The target is ribonuclease VapC from Haladaptatus sp. R4.

Target sequence: MYGKALANSKARDSEKPTKNSAKNLTRISKRDRMNCLDSSFLIDYLEGDDGAQAWLDDREDTMLATTTVALYETYRGVLWSHSPMTMDDVFDTFDWATVLDFDETAARESAQIQRELRENGTPVGTPDVMIGAIVRSIGGTVVTRDSDFDYIRGVDVENY

Starting nanobody, numbered sequentially along the chain: QVQLQESGGGLVQAGDSLRLSCAASGRTSRIPVMGWFRQAPGKEREFVAGIKVRSGSTHYADFVKGRFTISRDNVKNTVYLQMNSLKPEDTAVYYCAAARTFRDIGAEKNYNYWGQGTQVTVSS

Predicted starting complex, target first:
Amino acid sequence: MYGKALANSKARDSEKPTKNSAKNLTRISKRDRMNCLDSSFLIDYLEGDDGAQAWLDDREDTMLATTTVALYETYRGVLWSHSPMTMDDVFDTFDWATVLDFDETAARESAQIQRELRENGTPVGTPDVMIGAIVRSIGGTVVTRDSDFDYIRGVDVENY
Amino acid sequence: QVQLQESGGGLVQAGDSLRLSCAASGRTSRIPVMGWFRQAPGKEREFVAGIKVRSGSTHYADFVKGRFTISRDNVKNTVYLQMNSLKPEDTAVYYCAAARTFRDIGAEKNYNYWGQGTQVTVSS
Repeated sequence: MYGKALANSKARDSEKPTKNSAKNLTRISKRDRMNCLDSSFLIDYLEGDDGAQAWLDDREDTMLATTTVALYETYRGVLWSHSPMTMDDVFDTFDWATVLDFDETAARESAQIQRELRENGTPVGTPDVMIGAIVRSIGGTVVTRDSDFDYIRGVDVENY
Repeated sequence: QVQLQESGGGLVQAGDSLRLSCAASGRTSRIPVMGWFRQAPGKEREFVAGIKVRSGSTHYADFVKGRFTISRDNVKNTVYLQMNSLKPEDTAVYYCAAARTFRDIGAEKNYNYWGQGTQVTVSS
């Protein structure tokens, strides 16, 4: 399940809010590492989950991102569930987050992660690999409740 | 933290109009929904009107549709409730509220932040 980007630049139907998004983030220090919200976080927040909401309340100064993959999964979940919430409502809820595209760099990183997972015998679903690839390519942290990210080397994991 | 401050309440006569204001301050960038509730003496607090802050889409309780209008000023972070053709049964404390989600714009339990309320009294 895959989603399209939401961005403060209004990239609703376009997946090109900025080119080379990972390169633009290469100067982020360890204290300024990009926290990247996965689909489980987005869905829990939209559903009013106390943990997701408290997590955000504590992090006014933290750089926050999500991915086009996580957004796709969230959009599909909203449409599949017969929710009164629309895709525009999802977009508007998270327009304060930077949206990271699944680009050519992420595609290479995904292939590398899949090889590592196969060598270790620890399969992970493709959307999580793609999200992990985006996050690993920028040295970021994935914010999630999905333990599958623990198998992806080189990705910091934060739970909520 | 989000703080909500209502103003504009008072005593009016049946048939009059009144405009309530709600100024929002604090961490408002993550507030997609604002609304108005009211509580008449001896009654449960009830939904009056709500607005999706970014789109401007509105939702009204059946009993006030057509008489009341919710609107917003994004520059001032202020939401208004224009109340026309007021009736004695509109007498209540009116509360401004803000929600973090779109889950159910008319349900009190989905609103996270509340003002202290402003009294509206409509005499016959």

All structures and effects described here are predictions, and none rests on a binding measurement.

## Design 1: R54K

Binder R54, in CDR2, packs against target D92 and forms a salt bridge with D95. With lysine here, predicted binding is stronger, and this design becomes the current lead. K54 keeps the salt bridge, lies against both aspartates and hydrogen-bonds to the D92 backbone, while binder R100 gains contact with target Y45. The slimmer cation may fit this acidic patch more closely.

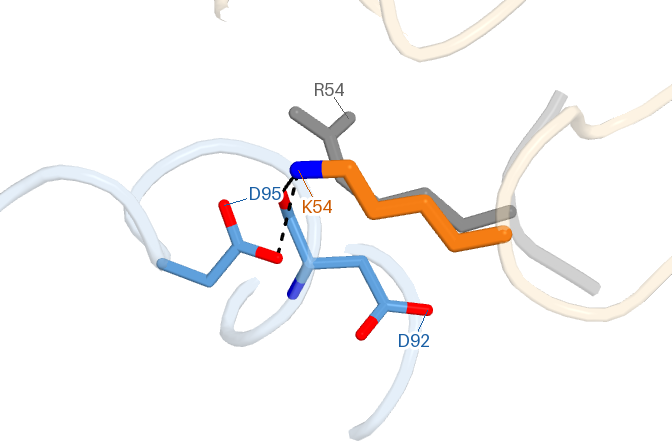
R54K beside target D92 and D95, with the old side chain gray, the new one orange and target residues blue. Here and below, any dashes link polar atoms that lie close in one sampled model; a bond that most other predictions lack is treated as absent in the text.

## Design 2: T101L

In CDR3, binder T101 rests on target Y45 and L46. The edit is predicted to be deleterious and is dropped. L101 touches only Y45, and binder R100 no longer packs against target Y45 or Q53, although binder R27 gains a salt bridge with target E60. In this background, the larger side chain may unsettle its neighbor.

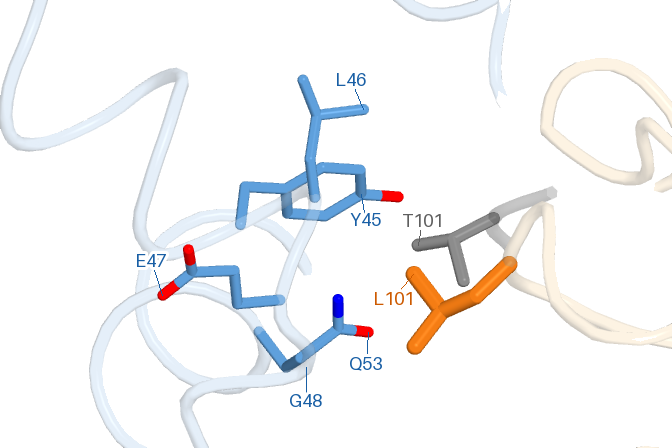
T101L with target Y45, L46, E47, G48 and Q53.

## Design 3: S29A/R30Y

Both edits lie in CDR1, where S29 grazes target W96 and R30 packs against target L56 and W96. Predicted binding is stronger, and the pair is carried forward. A29 brushes target D95 and W96, Y30 keeps the arginine's two partners, and binder T101 loses contact with target Y45. An aromatic ring plausibly suits the hydrophobic L56/W96 surface, but this design cannot separate the two edits.

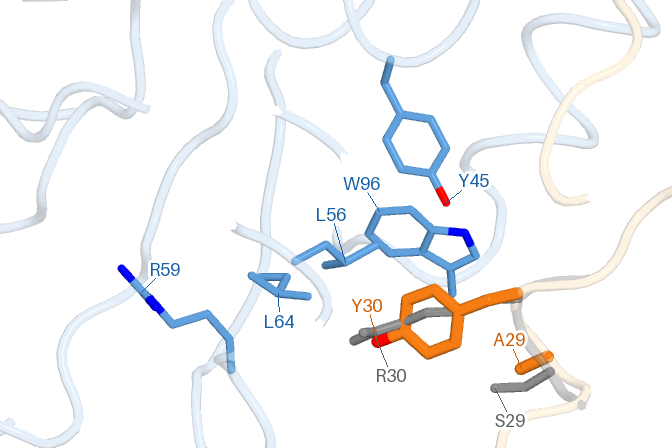
S29A/R30Y near target Y45, L56, R59, L64 and W96.

## Design 4: Y30R

This edit restores arginine where binder Y30 covers target L56 and W96, leaving A29 in place. The reversion is predicted to be deleterious, so Y30 stays. R30 contacts target E60 and W96 and hydrogen-bonds to the L56 backbone instead of packing on that residue; binder R27 also pairs with E60. Tyrosine therefore contributes in its own right, probably by covering nonpolar surface.

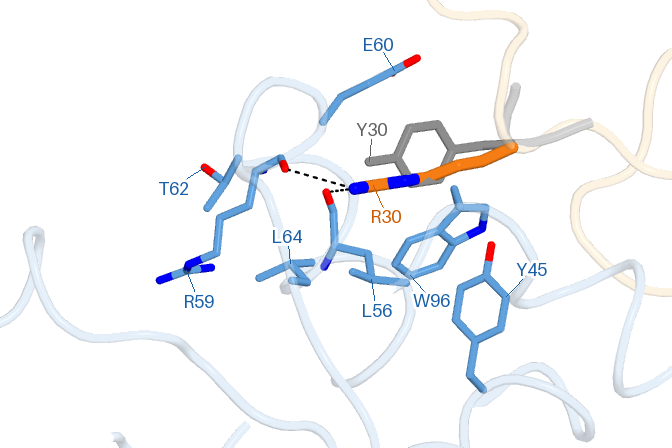
Y30R among target Y45, L56, R59, E60, T62, L64 and W96.

## Design 5: T101L

The current lead now carries A29 and Y30, and its T101 packs only against target L46. On this background, leucine gives stronger predicted binding and is kept. L101 contacts target Y45, and binder R103 gains a hydrogen bond to the target L46 backbone. Unlike in design 2, R100 loses no contacts, so the value of leucine seems to depend on how the surrounding loops sit.

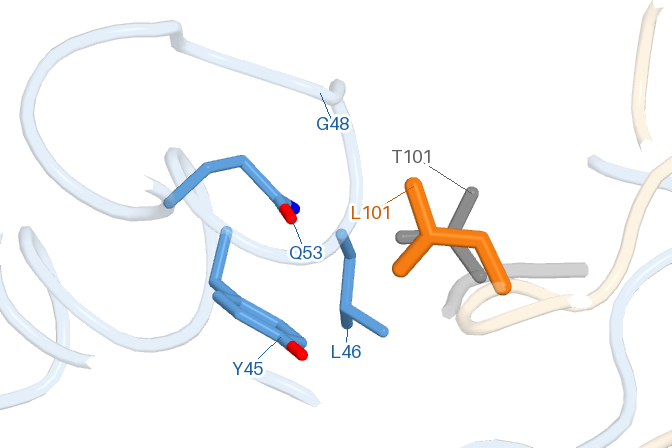
T101L with target Y45, L46, G48 and Q53.

## Design 6: L101M

Methionine replaces binder L101, which lies against target Y45. Predicted binding is much weaker, and leucine stays. The complex has no reliable modelled arrangement, so contacts cannot explain the loss.

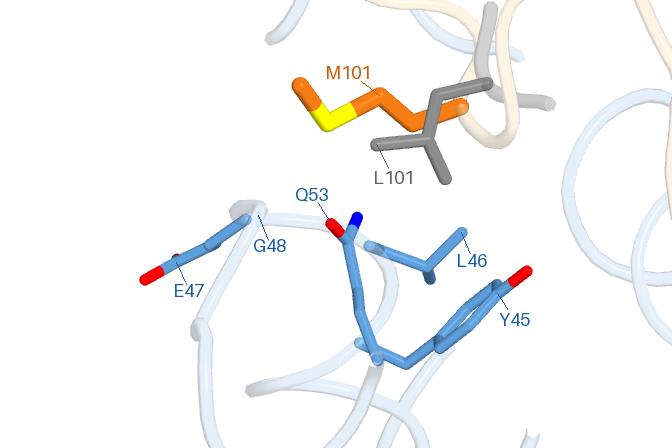
L101M near target Y45, L46, E47, G48 and Q53.

## Design 7: P32V

Binder P32, in CDR1, has no consistent contact with the target. Valine is predicted to be beneficial and joins the current lead. V32 only skims target D92 and T93, and binder F102 loses its packing on T93. These contacts hardly account for the gain; removing proline's backbone constraint may let the loop settle better.

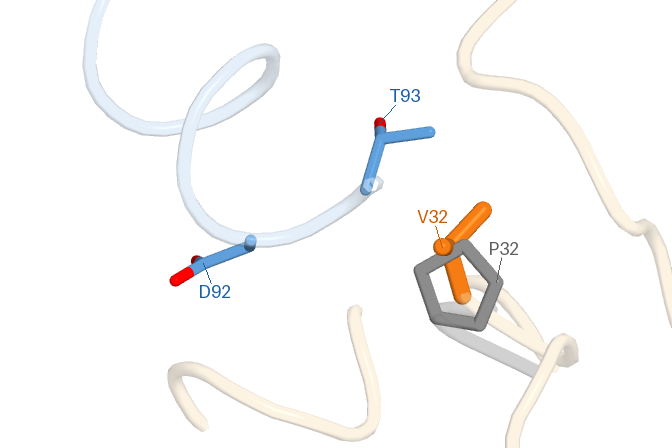
P32V beside target D92 and T93.

## Design 8: K54Y

Binder K54 packs against target D92 and D95 and forms a salt bridge with D95. Tyrosine is predicted to be strongly deleterious and is discarded. Y54 touches both aspartates but cannot form the salt bridge, and binder R27 loses a hydrogen bond to the target R59 backbone. Both arginine and lysine supply a positive charge here, which packing alone apparently cannot replace.

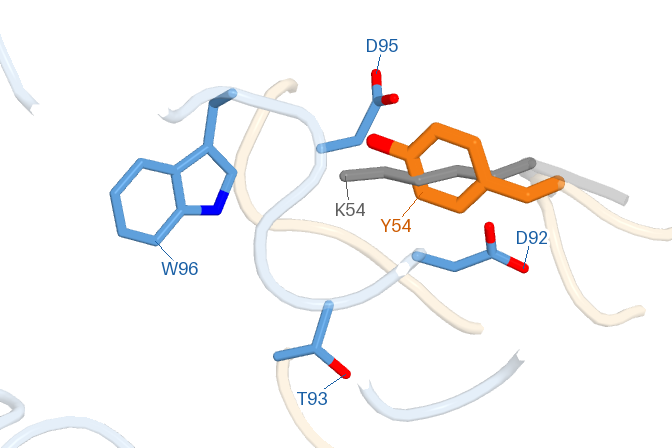
K54Y with target D92, T93, D95 and W96.

## Design 9: K52R

In CDR2, binder K52 forms a salt bridge with target D89. Predicted binding is weaker with arginine, so K52 remains. R52 makes the same bridge, leaving the loss unexplained by contacts, though its bulkier tip may fit less well.

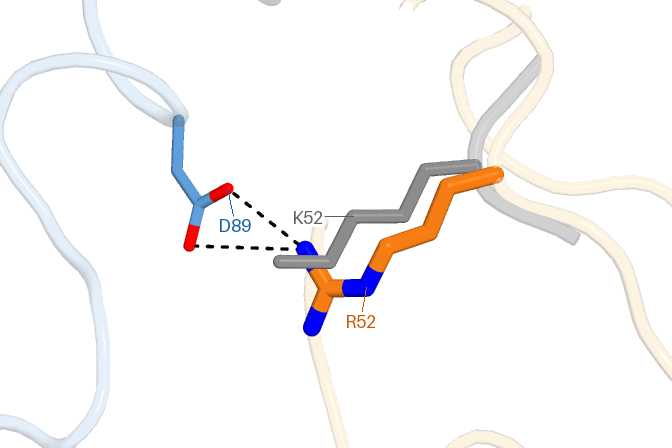
K52R beside target D89.

## Design 10: Y30N/L101I

Binder Y30 packs on target L56 and W96, and binder L101 on target Y45 and L46. Together the edits make predicted binding much weaker, and neither is kept. N30 trades its packing for a hydrogen bond to W96, while I101 retains both partners. Binder R27 loses its bond to the target R59 backbone and pairs with E60, and binder R103 moves its backbone bond from target L46 to E47. Lost aromatic packing would agree with design 4, but isoleucine may also contribute.

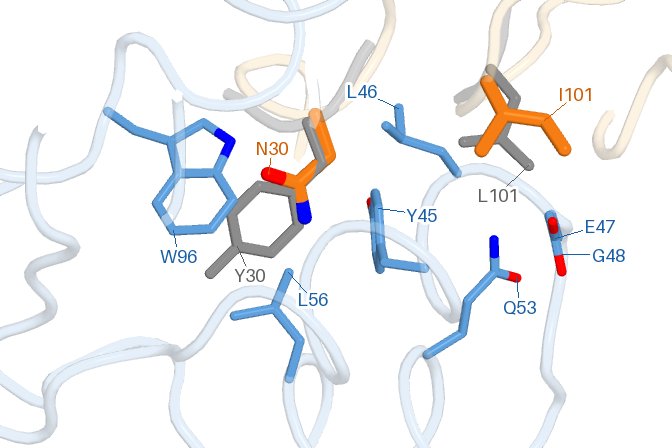
Y30N/L101I with target Y45, L46, E47, G48, Q53, L56 and W96.

## Design 11: S55T/F102Y

Binder S55, in CDR2, lightly touches target D92, and F102, in CDR3, lies against target D89 and D92. The pair is predicted to be deleterious and is dropped. Both new residues keep the old contacts, which offer no explanation and do not show which edit is responsible.

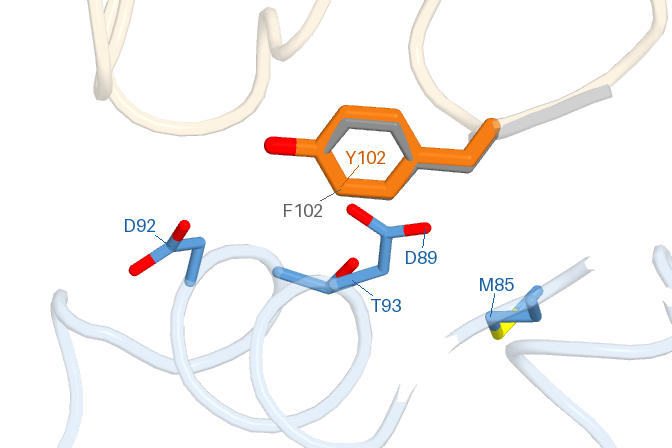
F102Y among target M85, D89, D92 and T93.

## Design 12: S55R/F102W

Larger residues replace binder S55, at the fringe of target D92, and binder F102, which rests on target D89 and D92. Predicted binding is weaker, and the current lead stands. R55 forms salt bridges with target D88 and D92, W102 packs on M85 and D89 but leaves D92, and binder R103 gains a bond to the target E47 backbone. The indole may be too bulky, though neither edit is tested alone.

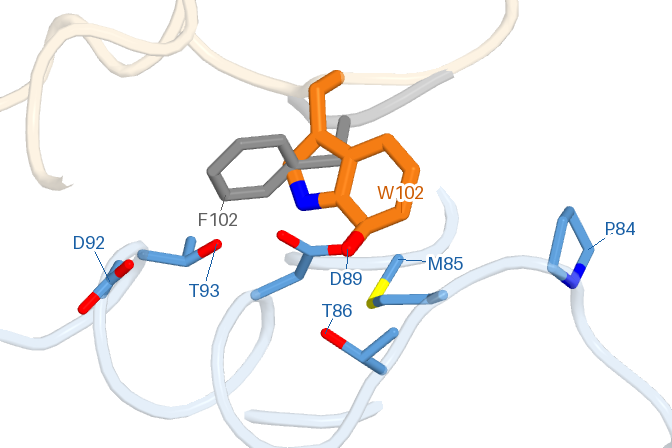
F102W with target P84, M85, T86, D89, D92 and T93.

## Design 13: L101M

With V32 now present, binder L101 contacts both target Y45 and L46. Methionine is predicted to be deleterious here too and is not kept. The binder shifts, and M101 leaves Y45 to lie on target L46, G48 and Q53. Binder Q1 gains a hydrogen bond to target D57, and binder R103 engages target E47. The long, flexible side chain may anchor the loop less well than leucine.

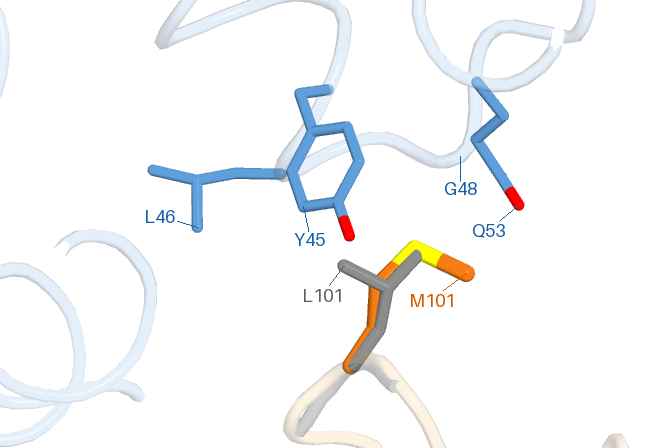
L101M near target Y45, L46, G48 and Q53, with the old binder laid onto the new pose.

## Design 14: R27K

Binder R27, in CDR1, hydrogen-bonds to the backbone of target L56, D57 and R59. The edit is predicted to be neutral, and R27 is retained. K27 bonds only to the D57 backbone, suggesting that the full network is dispensable when a cation remains.

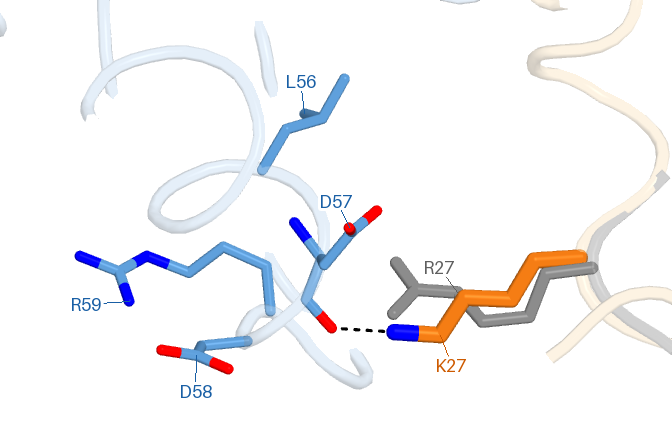
R27K with target L56, D57, D58 and R59.

## Design 15: S55K

Binder S55 makes only glancing contact with target D92. Predicted binding is essentially unchanged with lysine, and serine stays. K55 packs against D92 and forms a salt bridge with it. An ion pair at the rim may barely repay the cost of shedding water and ordering the side chain.

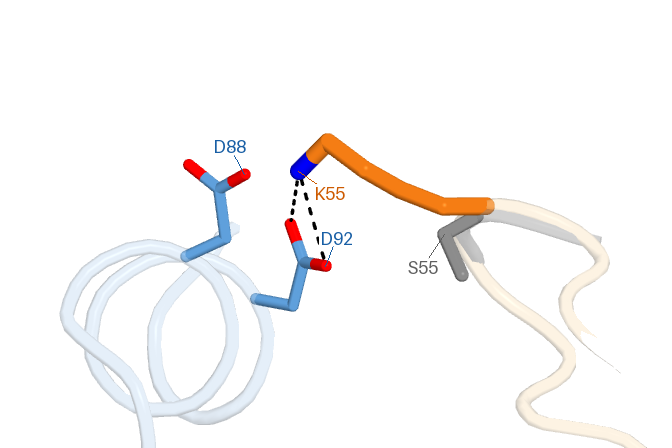
S55K beside target D88 and D92.

## Design 16: L101F

Phenylalanine replaces binder L101 on target Y45 and L46. Predicted binding is weaker, so leucine is retained. F101 keeps Y45 but exchanges L46 for target G48 and Q53. Binder R103 gains a bond to the target E47 backbone, and binder R27 loses its bond to target R59. The ring is probably too large to sit as leucine does.

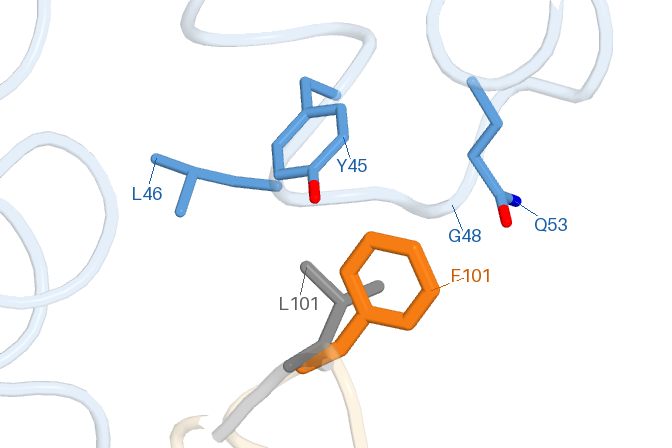
L101F with target Y45, L46, G48 and Q53.

## The final design

The best design overall is design 7, carrying S29A/R30Y/P32V/R54K/T101L. Its predicted binding is much stronger than that of the starting nanobody, and its interface is modelled with confidence.

Final sequence: QVQLQESGGGLVQAGDSLRLSCAASGRTAYIVVMGWFRQAPGKEREFVAGIKVKSGSTHYADFVKGRFTISRDNVKNTVYLQMNSLKPEDTAVYYCAAARLFRDIGAEKNYNYWGQGTQVTVSS

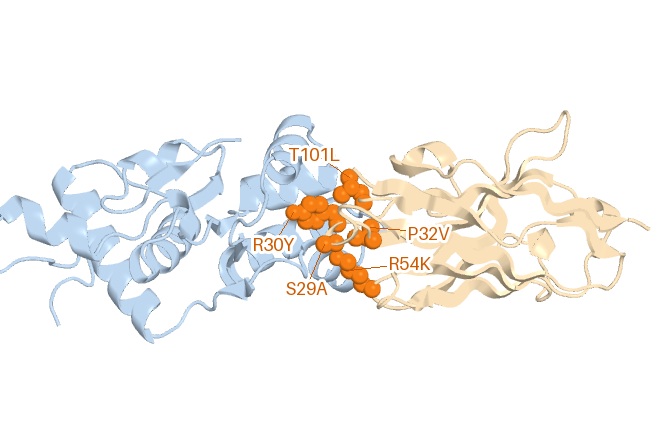
The final complex, with the target pale blue, the binder pale orange and side chains that differ from the start as orange spheres.

## What this target wants from a binder

The predictions favor hydrophobic packing at two sites: tyrosine at binder position 30 against target L56 and W96, and leucine at 101 against target Y45 and L46. Leucine helps only after the S29A/R30Y edits. Valine is favored over proline at binder position 32, despite little direct contact.

Along the target's acidic stretch, the predictions favor lysine over arginine at binder positions 52 and 54, facing D89 and D95, with binder F102 lying on target D89 and D92. Binder R100 pairs with target D57 and hydrogen-bonds to Q53, and binder R103 bonds to the target L46 backbone, though neither is varied. Binder position 27 accepts arginine or lysine.

The predictions argue against trading the charge at binder position 54 for tyrosine, returning to arginine at 30, or placing methionine or phenylalanine at 101. Y30N, L101I and the larger rings at 102 are disfavored only within paired edits. An extra salt bridge from binder position 55 brings no predicted gain, so a new contact is not by itself a sign of a better design.